# Redesigning a nanobody against ribosomal protein uL18

The target is the bacterial large ribosomal subunit protein uL18.

Target sequence: MKLKNRSSAKVTKRLKNKARIRKKVDGSAERPRLAVYRSGRHVYAQIIDDSTGKTLVSFSTLQGDIKAKNIDSAKKVGAELAKLALSKNIKNVVFDRSGYVFHGRVKAVADGAREAGLSF

Starting nanobody, numbered sequentially along the chain: QVQLVESGGGLVQAGGSLRLSCTASGRTVSTMNFAWFRQAPGKEREFLATVIWSTGSTYYMDSVKGRFTISRDKGKNTVYLQMDSLKPEDTAVYYCTAWTRGPGGKDYWGQGTQVTVSS

Computed backbone of the complex, before any changes:
Amino acid sequence: MKLKNRSSAKVTKRLKNKARIRKKVDGSAERPRLAVYRSGRHVYAQIIDDSTGKTLVSFSTLQGDIKAKNIDSAKKVGAELAKLALSKNIKNVVFDRSGYVFHGRVKAVADGAREAGLSF
Amino acid sequence: QVQLVESGGGLVQAGGSLRLSCTASGRTVSTMNFAWFRQAPGKEREFLATVIWSTGSTYYMDSVKGRFTISRDKGKNTVYLQMDSLKPEDTAVYYCTAWTRGPGGKDYWGQGTQVTVSS
């Protein structure tokens, strides 16, 4: 994907990485895709069945009593997302870092989800 | 292939305690996650708690946090659910489940054990 005259170099690089990753990461009904992204100081996570295009569950730092915008808050997002997924009997996912480096808040979402029982 | 057998259910008075066991047999459990669910009559199956076999890490739904404790005993290939301060609302069939990751990974369910909490 190309973004002309609308993005910083960082945003353009992330979108190139996101597109490259999506060629290799695809979710299904049996093993849906856990995608993570950041907007401003917030972290968002979704579990998506790519075969139908449906978002099965989602959670973010905008929800609940998650006020701090740090590693611990991202970990709580991951744990709460896993709670919602397990309530729908979704146990296995494929993790998609969505073009971000697997570090900081992105890694924290993954860690929280795994600690709460999601397998990936 | 893995088989899960729950035990420890029964009739208990409100305020009482009960410990459920889930014994796993078959191939490797070391890469599995375990959970307890329950289903009350006329309701959908409800997720309660998880334990990661390898690390012992646990997670609880708010409805049972502080009253229920999930644990595992590697020597006995057994996952437990310690249930304290039981209420009539906890009356349900309790199910143990386990799963592995990856394509073709399967989840396994026990047949369930009945817990009845009388007031």
């Amino acid at each position: 994907m190309k973004l002309k005259n609308r993005s910083s170099a960082k945003v353009t690089k992330r979108l190139k990485n996101k597109a490259r990753i999506r060629k290799k990461v695809d979710g299904s009904a049996e093993r849906p895709r856990l995608a993570v992204y950041r907007s401003g100081r917030h972290v968002y996570a979704q579990i998506i069945d790519d075969s139908t295009g449906k978002t099965l569950v989602s959670f973010s730092t905008l929800q609940g009593d998650i006020k701090a915008k740090n590693i611990d808050s991202a970990k709580k997002v991951g744990a709460e997302l896993a709670k919602l997924a397990l309530s729908k009997n979704i146990k296995n996912v494929v993790f998609d870092r969505s073009g971000y480096v697997f570090h900081g808040r992105v890694k924290a979402v993954a860690d929280g989800a795994r600690e709460a029982g999601l397998s990936f | 292939q893995v088989q899960l057998v729950e035990s420890g259910g029964g009739l208990v008075q409100a305020g009482g305690s009960l410990r459920l066991s889930c014994t796993a047999s078959g191939r490797t459990v070391s890469t599995m996650n375990f959970a307890w669910f329950r289903q009350a009559p006329g309701k959908e199956r409800e997720f309660l708690a998880t334990v990661i076999w390898s690390t012992g890490s646990t997670y609880y739904m708010d409805s049972v946090k502080g009253r229920f404790t999930i644990s595992r005993d590697k020597g006995k290939n057994t996952v437990y659910l310690q249930m304290d301060s039981l209420k009539p609302e906890d009356t349900a069939v309790y199910y143990c489940t386990a799963w592995t990751r990856g394509p073709g990974g399967k989840d396994y369910w026990g047949q369930g054990t009945q817990v009845t909490v009388s007031s």

All structures and mutation effects described here are computed, and none has been measured experimentally.

## Round 1: S57K, R101S, D107Y

In the binder's CDR2, S57 grazes target E115. In CDR3, R101 rests against target S119, while D107 lies against target K91 and forms a salt bridge with it.

These mutations, compared with the starting design, are predicted to reduce affinity greatly. The variant cannot be placed reliably, although losing the charge partner of K91 may contribute. The starting design remains the template, the best design so far and the basis for the next round.

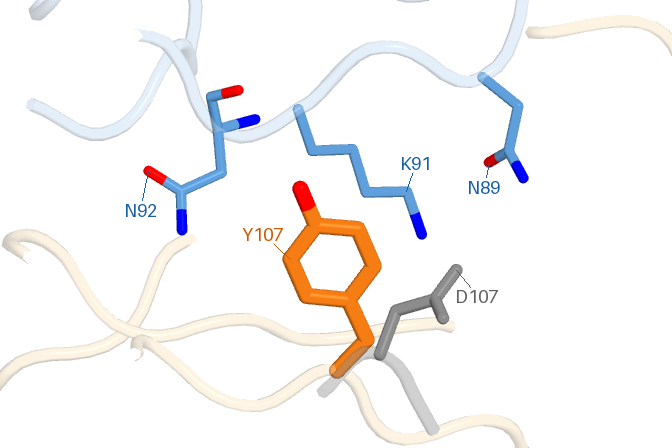
Binder mutation D107Y, with the old side chain gray, the new one orange, and target N89, K91 and N92 blue. Throughout, dashed lines are the polar contacts of just the one model drawn; the text goes by what most predictions agree on, which may be fewer bonds.

## Round 2: R101V, P103E, G104D

All three mutations fall in CDR3, where R101 contacts target S119, P103 brushes target R31, and G104 has no consistent partner.

The modeling suggests that this set loosens binding relative to the template. It makes the loop more acidic, but without a dependable structure the cause remains open. The template is kept.

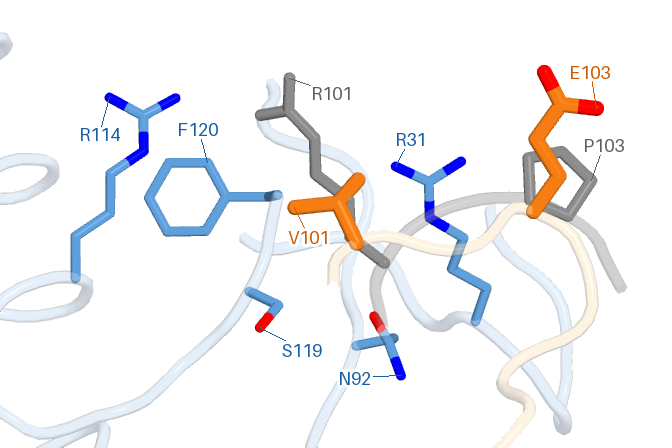
Binder mutations R101V and P103E with target R31, S119 and F120.

## Round 3: N33Y, P103W, G104Y

N33, in CDR1, hydrogen bonds to target S119 and the backbone of target G117. In CDR3, P103 only skims target R31, and G104 makes no lasting contact.

The predicted binding outlook is strongly negative, and the template stands. No convincing complex emerges. Three aromatic rings may be hard to accommodate, particularly where one displaces a small hydrogen-bonding amide.

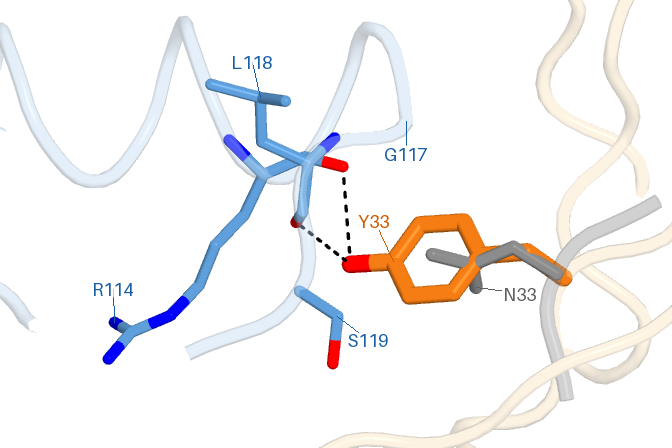
Binder mutation N33Y with target R114, G117, L118 and S119.

## Round 4: I52P, Y59W, D107S

In CDR2, I52 lightly touches target R114, E115 and G117, and Y59 lies against target A79, K83 and A116. In CDR3, D107 pairs with target K91.

As a result of these mutations, predicted affinity increases, and the variant becomes the template. P52 settles against target A116 and G117. W59 contacts target K83 and L86 and hydrogen bonds to the A116 backbone, while S107 replaces the salt bridge to K91 with a hydrogen bond. Binder F37, T97 and P103 gain packing against target N89, K91 and F120, respectively. A closer overall fit probably explains the gain, which this round cannot assign to one mutation.

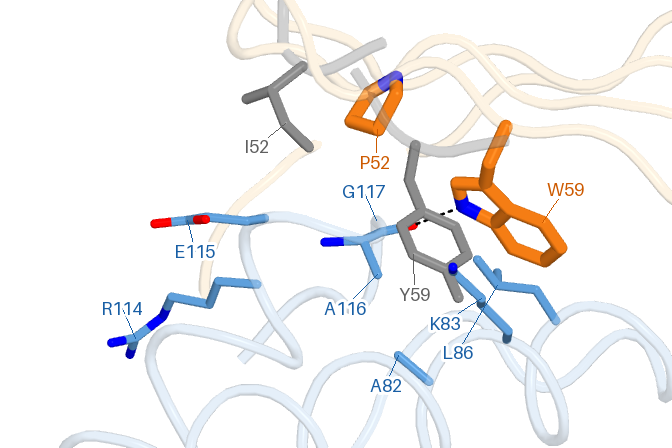
Binder mutations Y59W and I52P with target K83, L86, A116 and G117.

## Round 5: P52Q, T97S, R101H

Binder P52 sits against target A116 and G117. In CDR3, T97 both packs and hydrogen bonds with target K91, and R101 now only grazes target S119.

The set is predicted to reduce affinity sharply compared with the template, and is discarded. No trustworthy binding geometry results. Removing the proline ring and the threonine methyl group may weaken two contact patches at once.

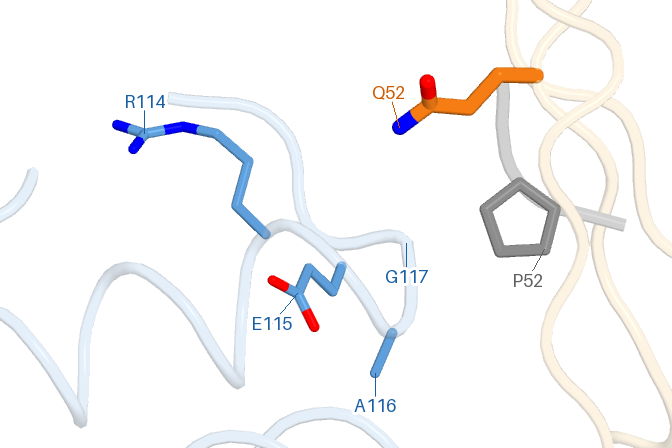
Binder mutation P52Q with target R114, E115, A116 and G117.

## Round 6: P52W, T100H, G105Y

Binder P52 contacts target A116 and G117. In CDR3, the T100 backbone hydrogen bonds to target S119, and G105 brushes target N92.

The modeled complex suggests looser binding, so the template is retained. H100 keeps the backbone bond, G102 adds another to S119, and Y105 spreads over target K91, N92 and S119. However, W52 finds no stable partner, binder S57 loses its bond to the target E115 backbone, and T97 and P103 lose packing. These losses apparently outweigh the new contacts.

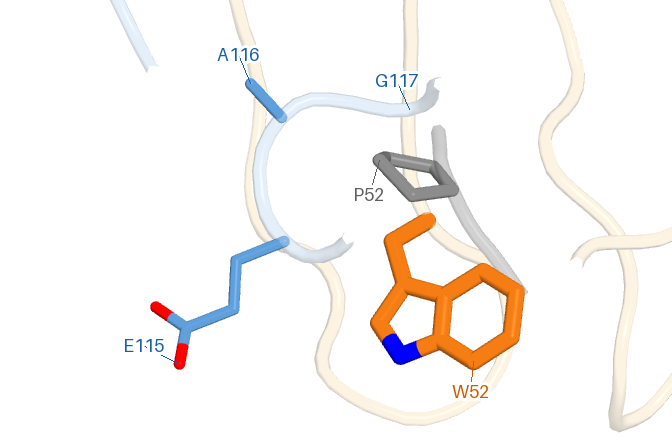
Binder mutation P52W with target E115, A116 and G117.

## Round 7: G102S, G104L, S107N

Within CDR3, G102 skims target S119 and F120, G104 skims target R31, and S107 hydrogen bonds to target K91.

The predicted binding outlook is neutral, and the template is unchanged. S102 and L104 stay peripheral, N107 bonds to target N92 instead, and binder S57 loses its bond to target E115. One small polar side chain may substitute adequately for another at position 107.

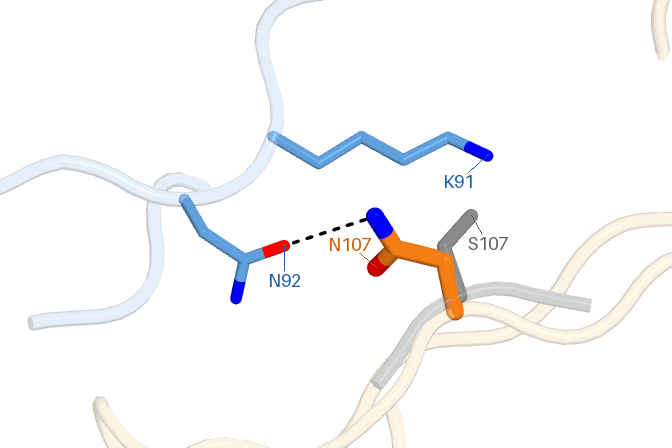
Binder mutation S107N with target K91 and N92.

## Round 8: N33M, W99G, P103T

Binder N33 hydrogen bonds to target S119, and P103 rests on target F120. W99, in CDR3, lies against target L86 and K91 and hydrogen bonds to S119 and the G117 backbone.

With these mutations, predicted affinity falls steeply, and the template stays. The variant has no reliable placement. Deleting so well connected an indole is a plausible cause, although its effect is not isolated.

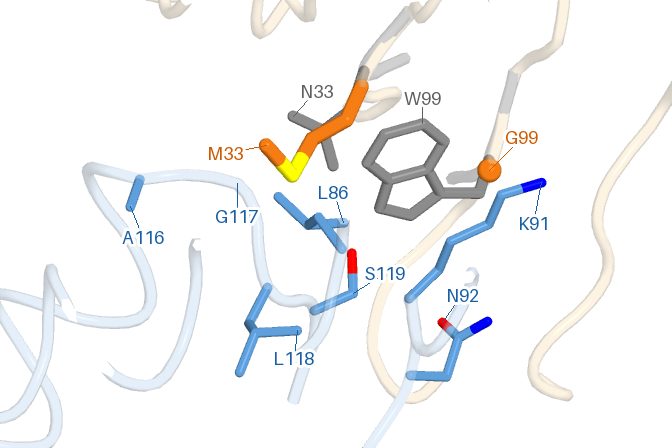
Binder mutations W99G and N33M, with the variant laid onto the template's pose, beside target L86, K91, G117 and S119.

## Round 9: T55S

T55, in CDR2, has no persistent contact with the target. Serine keeps its hydroxyl and drops its methyl group.

T55S is predicted to roughly preserve the template's affinity, and is not adopted. S55 lies against target E115 and hydrogen bonds to its backbone. Binder P52 also reaches E115, and S54 bonds to the target R114 backbone, but S57 gives up its bond to E115. The rearrangement appears to be an even trade.

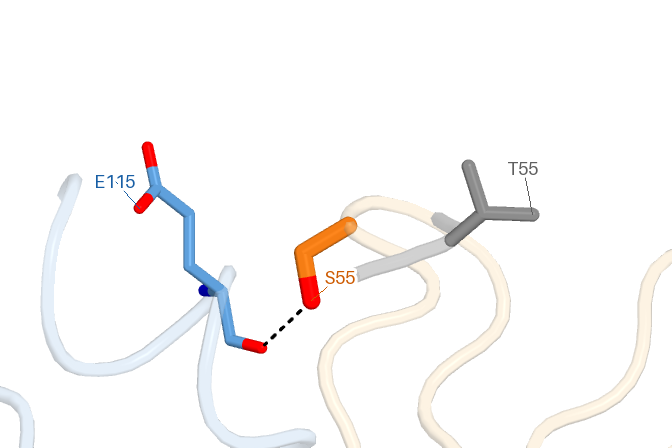
Binder mutation T55S beside target E115, with the old binder laid onto the new pose.

## Round 10: T50V, P52G, G102D

In CDR2, T50 grazes target L86 and A116, while P52 fits against target A116 and G117. In CDR3, G102 lightly touches target S119 and F120.

The modeling suggests much looser binding than with the template, which is kept. No dependable complex is available to explain this, but glycine at position 52 would remove both a packing surface and a backbone restraint.

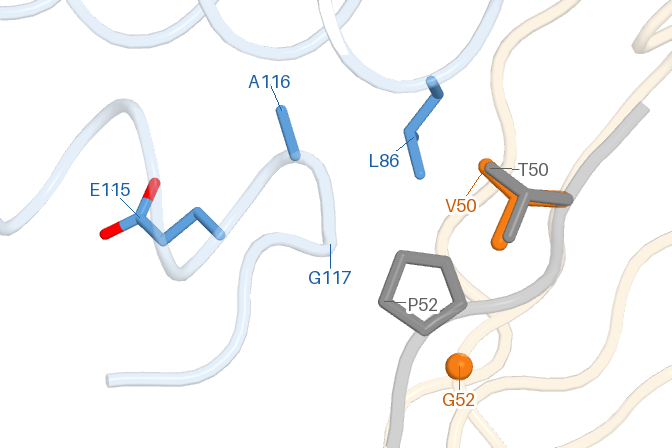
Binder mutations P52G and T50V with target L86, E115, A116 and G117.

## Round 11: T55S, T100G, G102P

Binder T55 lacks a steady partner, T100 bonds through its backbone to target S119, and G102 brushes target S119 and F120.

The predicted binding outlook is positive, and all three mutations enter the template. CDR2 rearranges as in round 9. G100 keeps the backbone bond, and P102 lies against target R31, S119 and F120, although binder T97 and P103 lose packing. Because T55S alone is neutral, the gain probably involves the CDR3 pair, perhaps with glycine letting the loop present the proline ring to the target.

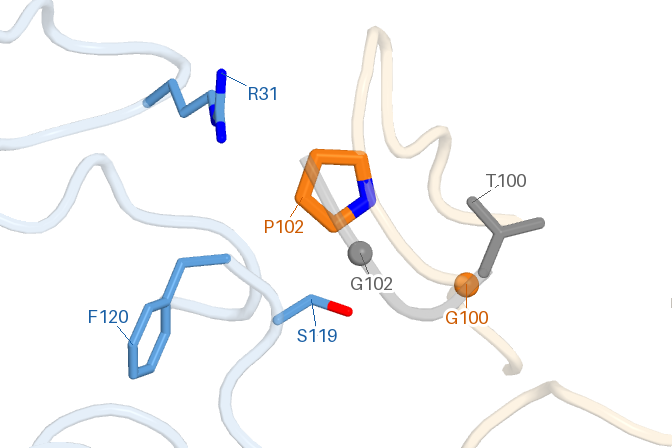
Binder mutations G102P and T100G with target R31, S119 and F120.

## Round 12: P52N

Binder P52 now rests against target E115, A116 and G117.

As a result of P52N, predicted affinity decreases greatly, so proline stays. N52 makes no stable contact, binder S54 loses its bond to target R114, and S55 loses its hold on target E115. This single mutation suggests that proline both supplies a compact nonpolar surface and shapes CDR2 so that its neighbors reach the target.

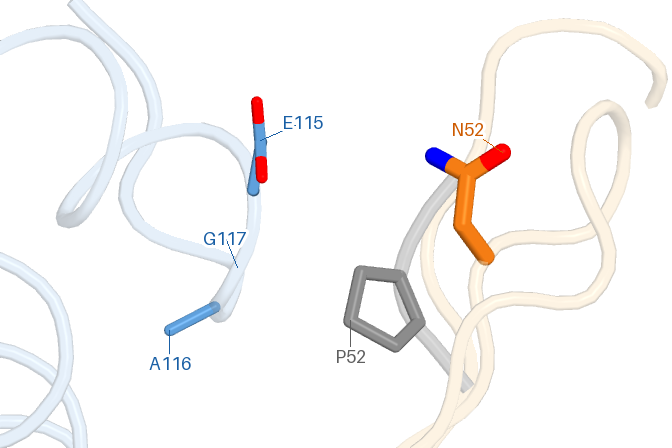
Binder mutation P52N with target E115, A116 and G117.

## Round 13: W59Y

Binder W59 contacts target K83 and L86 and hydrogen bonds to the A116 backbone. The mutation restores the starting residue.

W59Y, compared with the template, is predicted to reduce affinity greatly, and tryptophan is retained. Y59 lies against target A79, E115 and A116 without the hydrogen bond. Binder T50 picks up target L86, while S54 loses its bond to target R114. The indole seems suited to covering the helix at K83 and L86 while donating a bond to the nearby backbone.

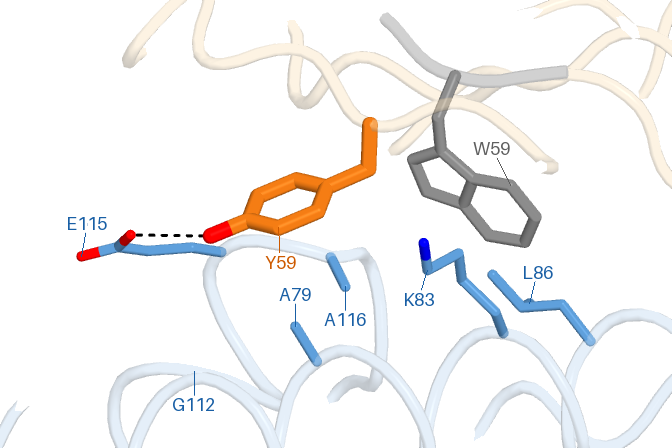
Binder mutation W59Y with target A79, K83, L86, E115 and A116.

## Round 14: R101P

R101, in CDR3, makes only glancing contact with target S119.

The modeled complex suggests that R101P tightens binding, and it joins the template. P101 remains peripheral. Binder T97 regains packing against target K91, but G100 loses its bond to target S119, and P102 loses packing against target R31 and S119. The contacts do not readily explain the gain; consecutive prolines may stiffen the loop in a useful shape.

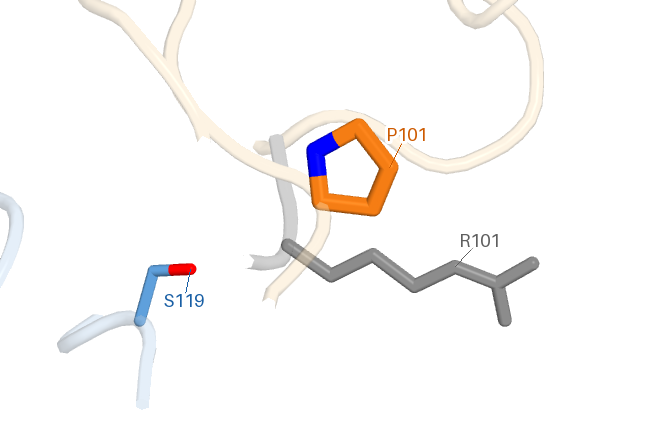
Binder mutation R101P with target S119.

## Round 15: P102N, G105K, K106H

In CDR3, P102 rests on target F120, the G105 backbone hydrogen bonds to target N92, and K106 grazes that same residue.

The predicted binding outlook is negative, leaving the template in place. N102 and K105 merely brush N92, and H106 has no steady partner. Binder S107 trades its bond to target K91 for packing. A restored bond from G100 to target S119 and contact between P103 and target R31 apparently fail to compensate.

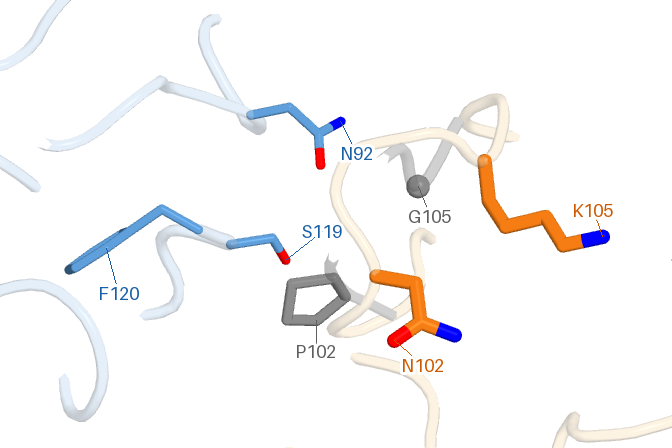
Binder mutations P102N and G105K with target N92, S119 and F120.

## Round 16: T50S, S55Q, G100R

Binder T50 skims target L86 and A116, S55 packs and hydrogen bonds with target E115, and G100 lightly touches target N92 and S119.

With this set, predicted affinity drops sharply, and the template is kept. S50 and R100 remain marginal, Q55 disengages, and P52 loses its packing along target E115 to G117, although P102 regains target S119. The loss of CDR2 contact is the likely cause, possibly because glutamine is too long for position 55.

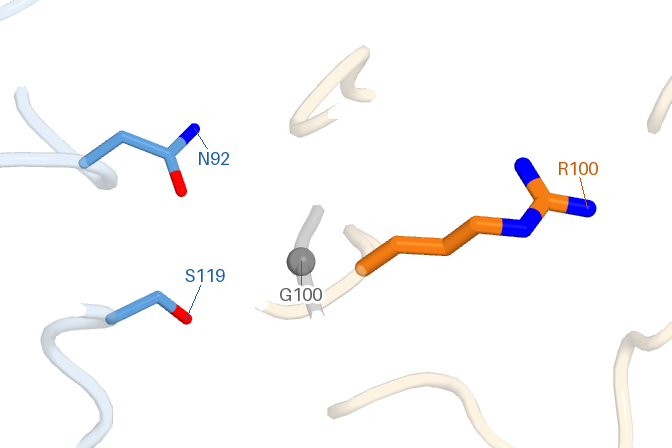
Binder mutation G100R with target N92 and S119.

## Round 17: S55A, T97I, G104H

Binder S55 hydrogen bonds to the target E115 backbone and T97 to target K91, each also packing against its partner. G104 grazes target R31.

These mutations are predicted to reduce affinity greatly relative to the template, and are dropped. The variant cannot be positioned with confidence. Replacing two hydroxyl-bearing residues with nonpolar ones plausibly costs hydrogen bonds in both loops.

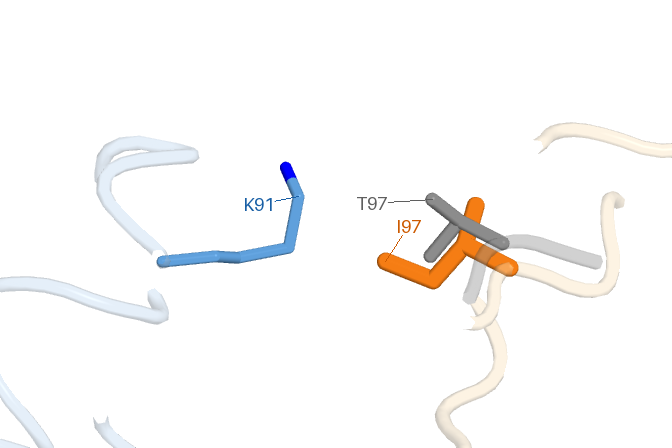
Binder mutation T97I with target K91.

## Round 18: S54R, W59L, G104Y

In CDR2, S54 brushes target R114 and E115, while W59 covers target K83 and L86 and bonds to the A116 backbone. In CDR3, G104 skims target R31.

The modeled complex suggests looser binding, so the template stands. R54 has no stable partner, L59 contacts target K83 and A116 without a hydrogen bond, and P102 loses target F120. Y104 rests on target R31, binder T50 reaches target L86, and framework M61 and D62 engage target K83 by packing and a salt bridge. These additions seem insufficient to offset the lost indole and proline contacts.

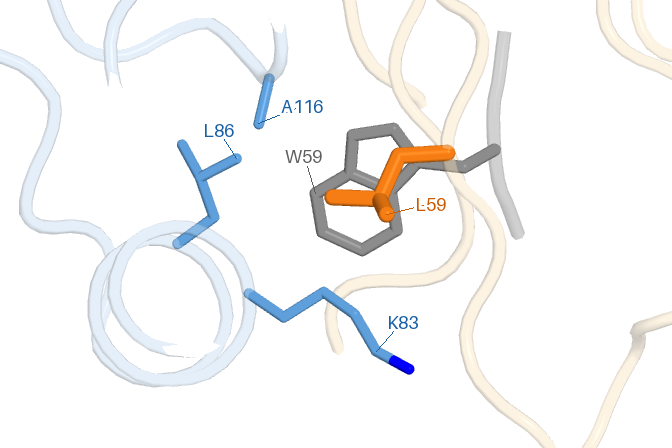
Binder mutation W59L with target K83, L86 and A116.

## The final design and what uL18 favors

The best design is the template from round 14, carrying I52P, T55S, Y59W, T100G, R101P, G102P and D107S. It is predicted to bind far better than the starting nanobody, and its interface is modeled with confidence.

Final sequence: QVQLVESGGGLVQAGGSLRLSCTASGRTVSTMNFAWFRQAPGKEREFLATVPWSSGSTWYMDSVKGRFTISRDKGKNTVYLQMDSLKPEDTAVYYCTAWGPPPGGKSYWGQGTQVTVSS

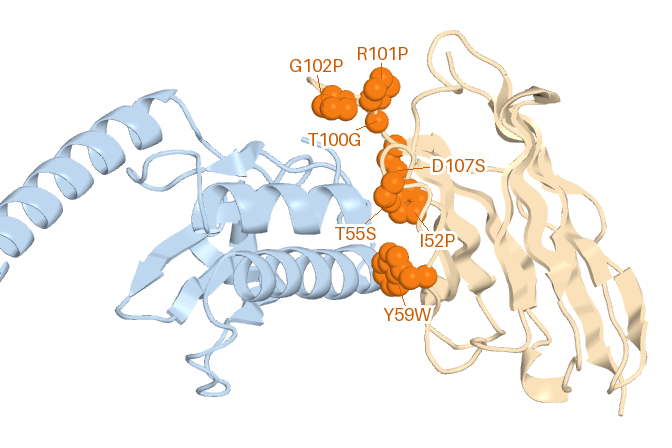
The final complex, with the target pale blue, the binder pale orange, and side chains that differ from the start as orange spheres.

In CDR2, the predictions favor proline at position 52 against target E115 to G117, and tryptophan at 59 linking target K83 and L86 to the A116 backbone. Single mutations support both choices. Serine at 55 bonds to target E115, although it brings no predicted gain alone.

In CDR3, they favor keeping W99 against target L86, K91 and G117, with small polar residues at 97 and 107 to hydrogen bond with K91. Prolines suit 101 and 102, the latter meeting target F120, and the G105 backbone bonds to target N92. Binder N33 bonds to the target G117 backbone, while framework aromatics complete the interface: F47 on target L86 and S87, and F37 and W109 on target N89.

The predictions argue against replacing binder P52 or W59 and, less certainly because the mutations come in groups, against disturbing N33, T97 or W99. Extra contacts from bulky side chains at the edge of CDR3 are not expected to make up for such losses.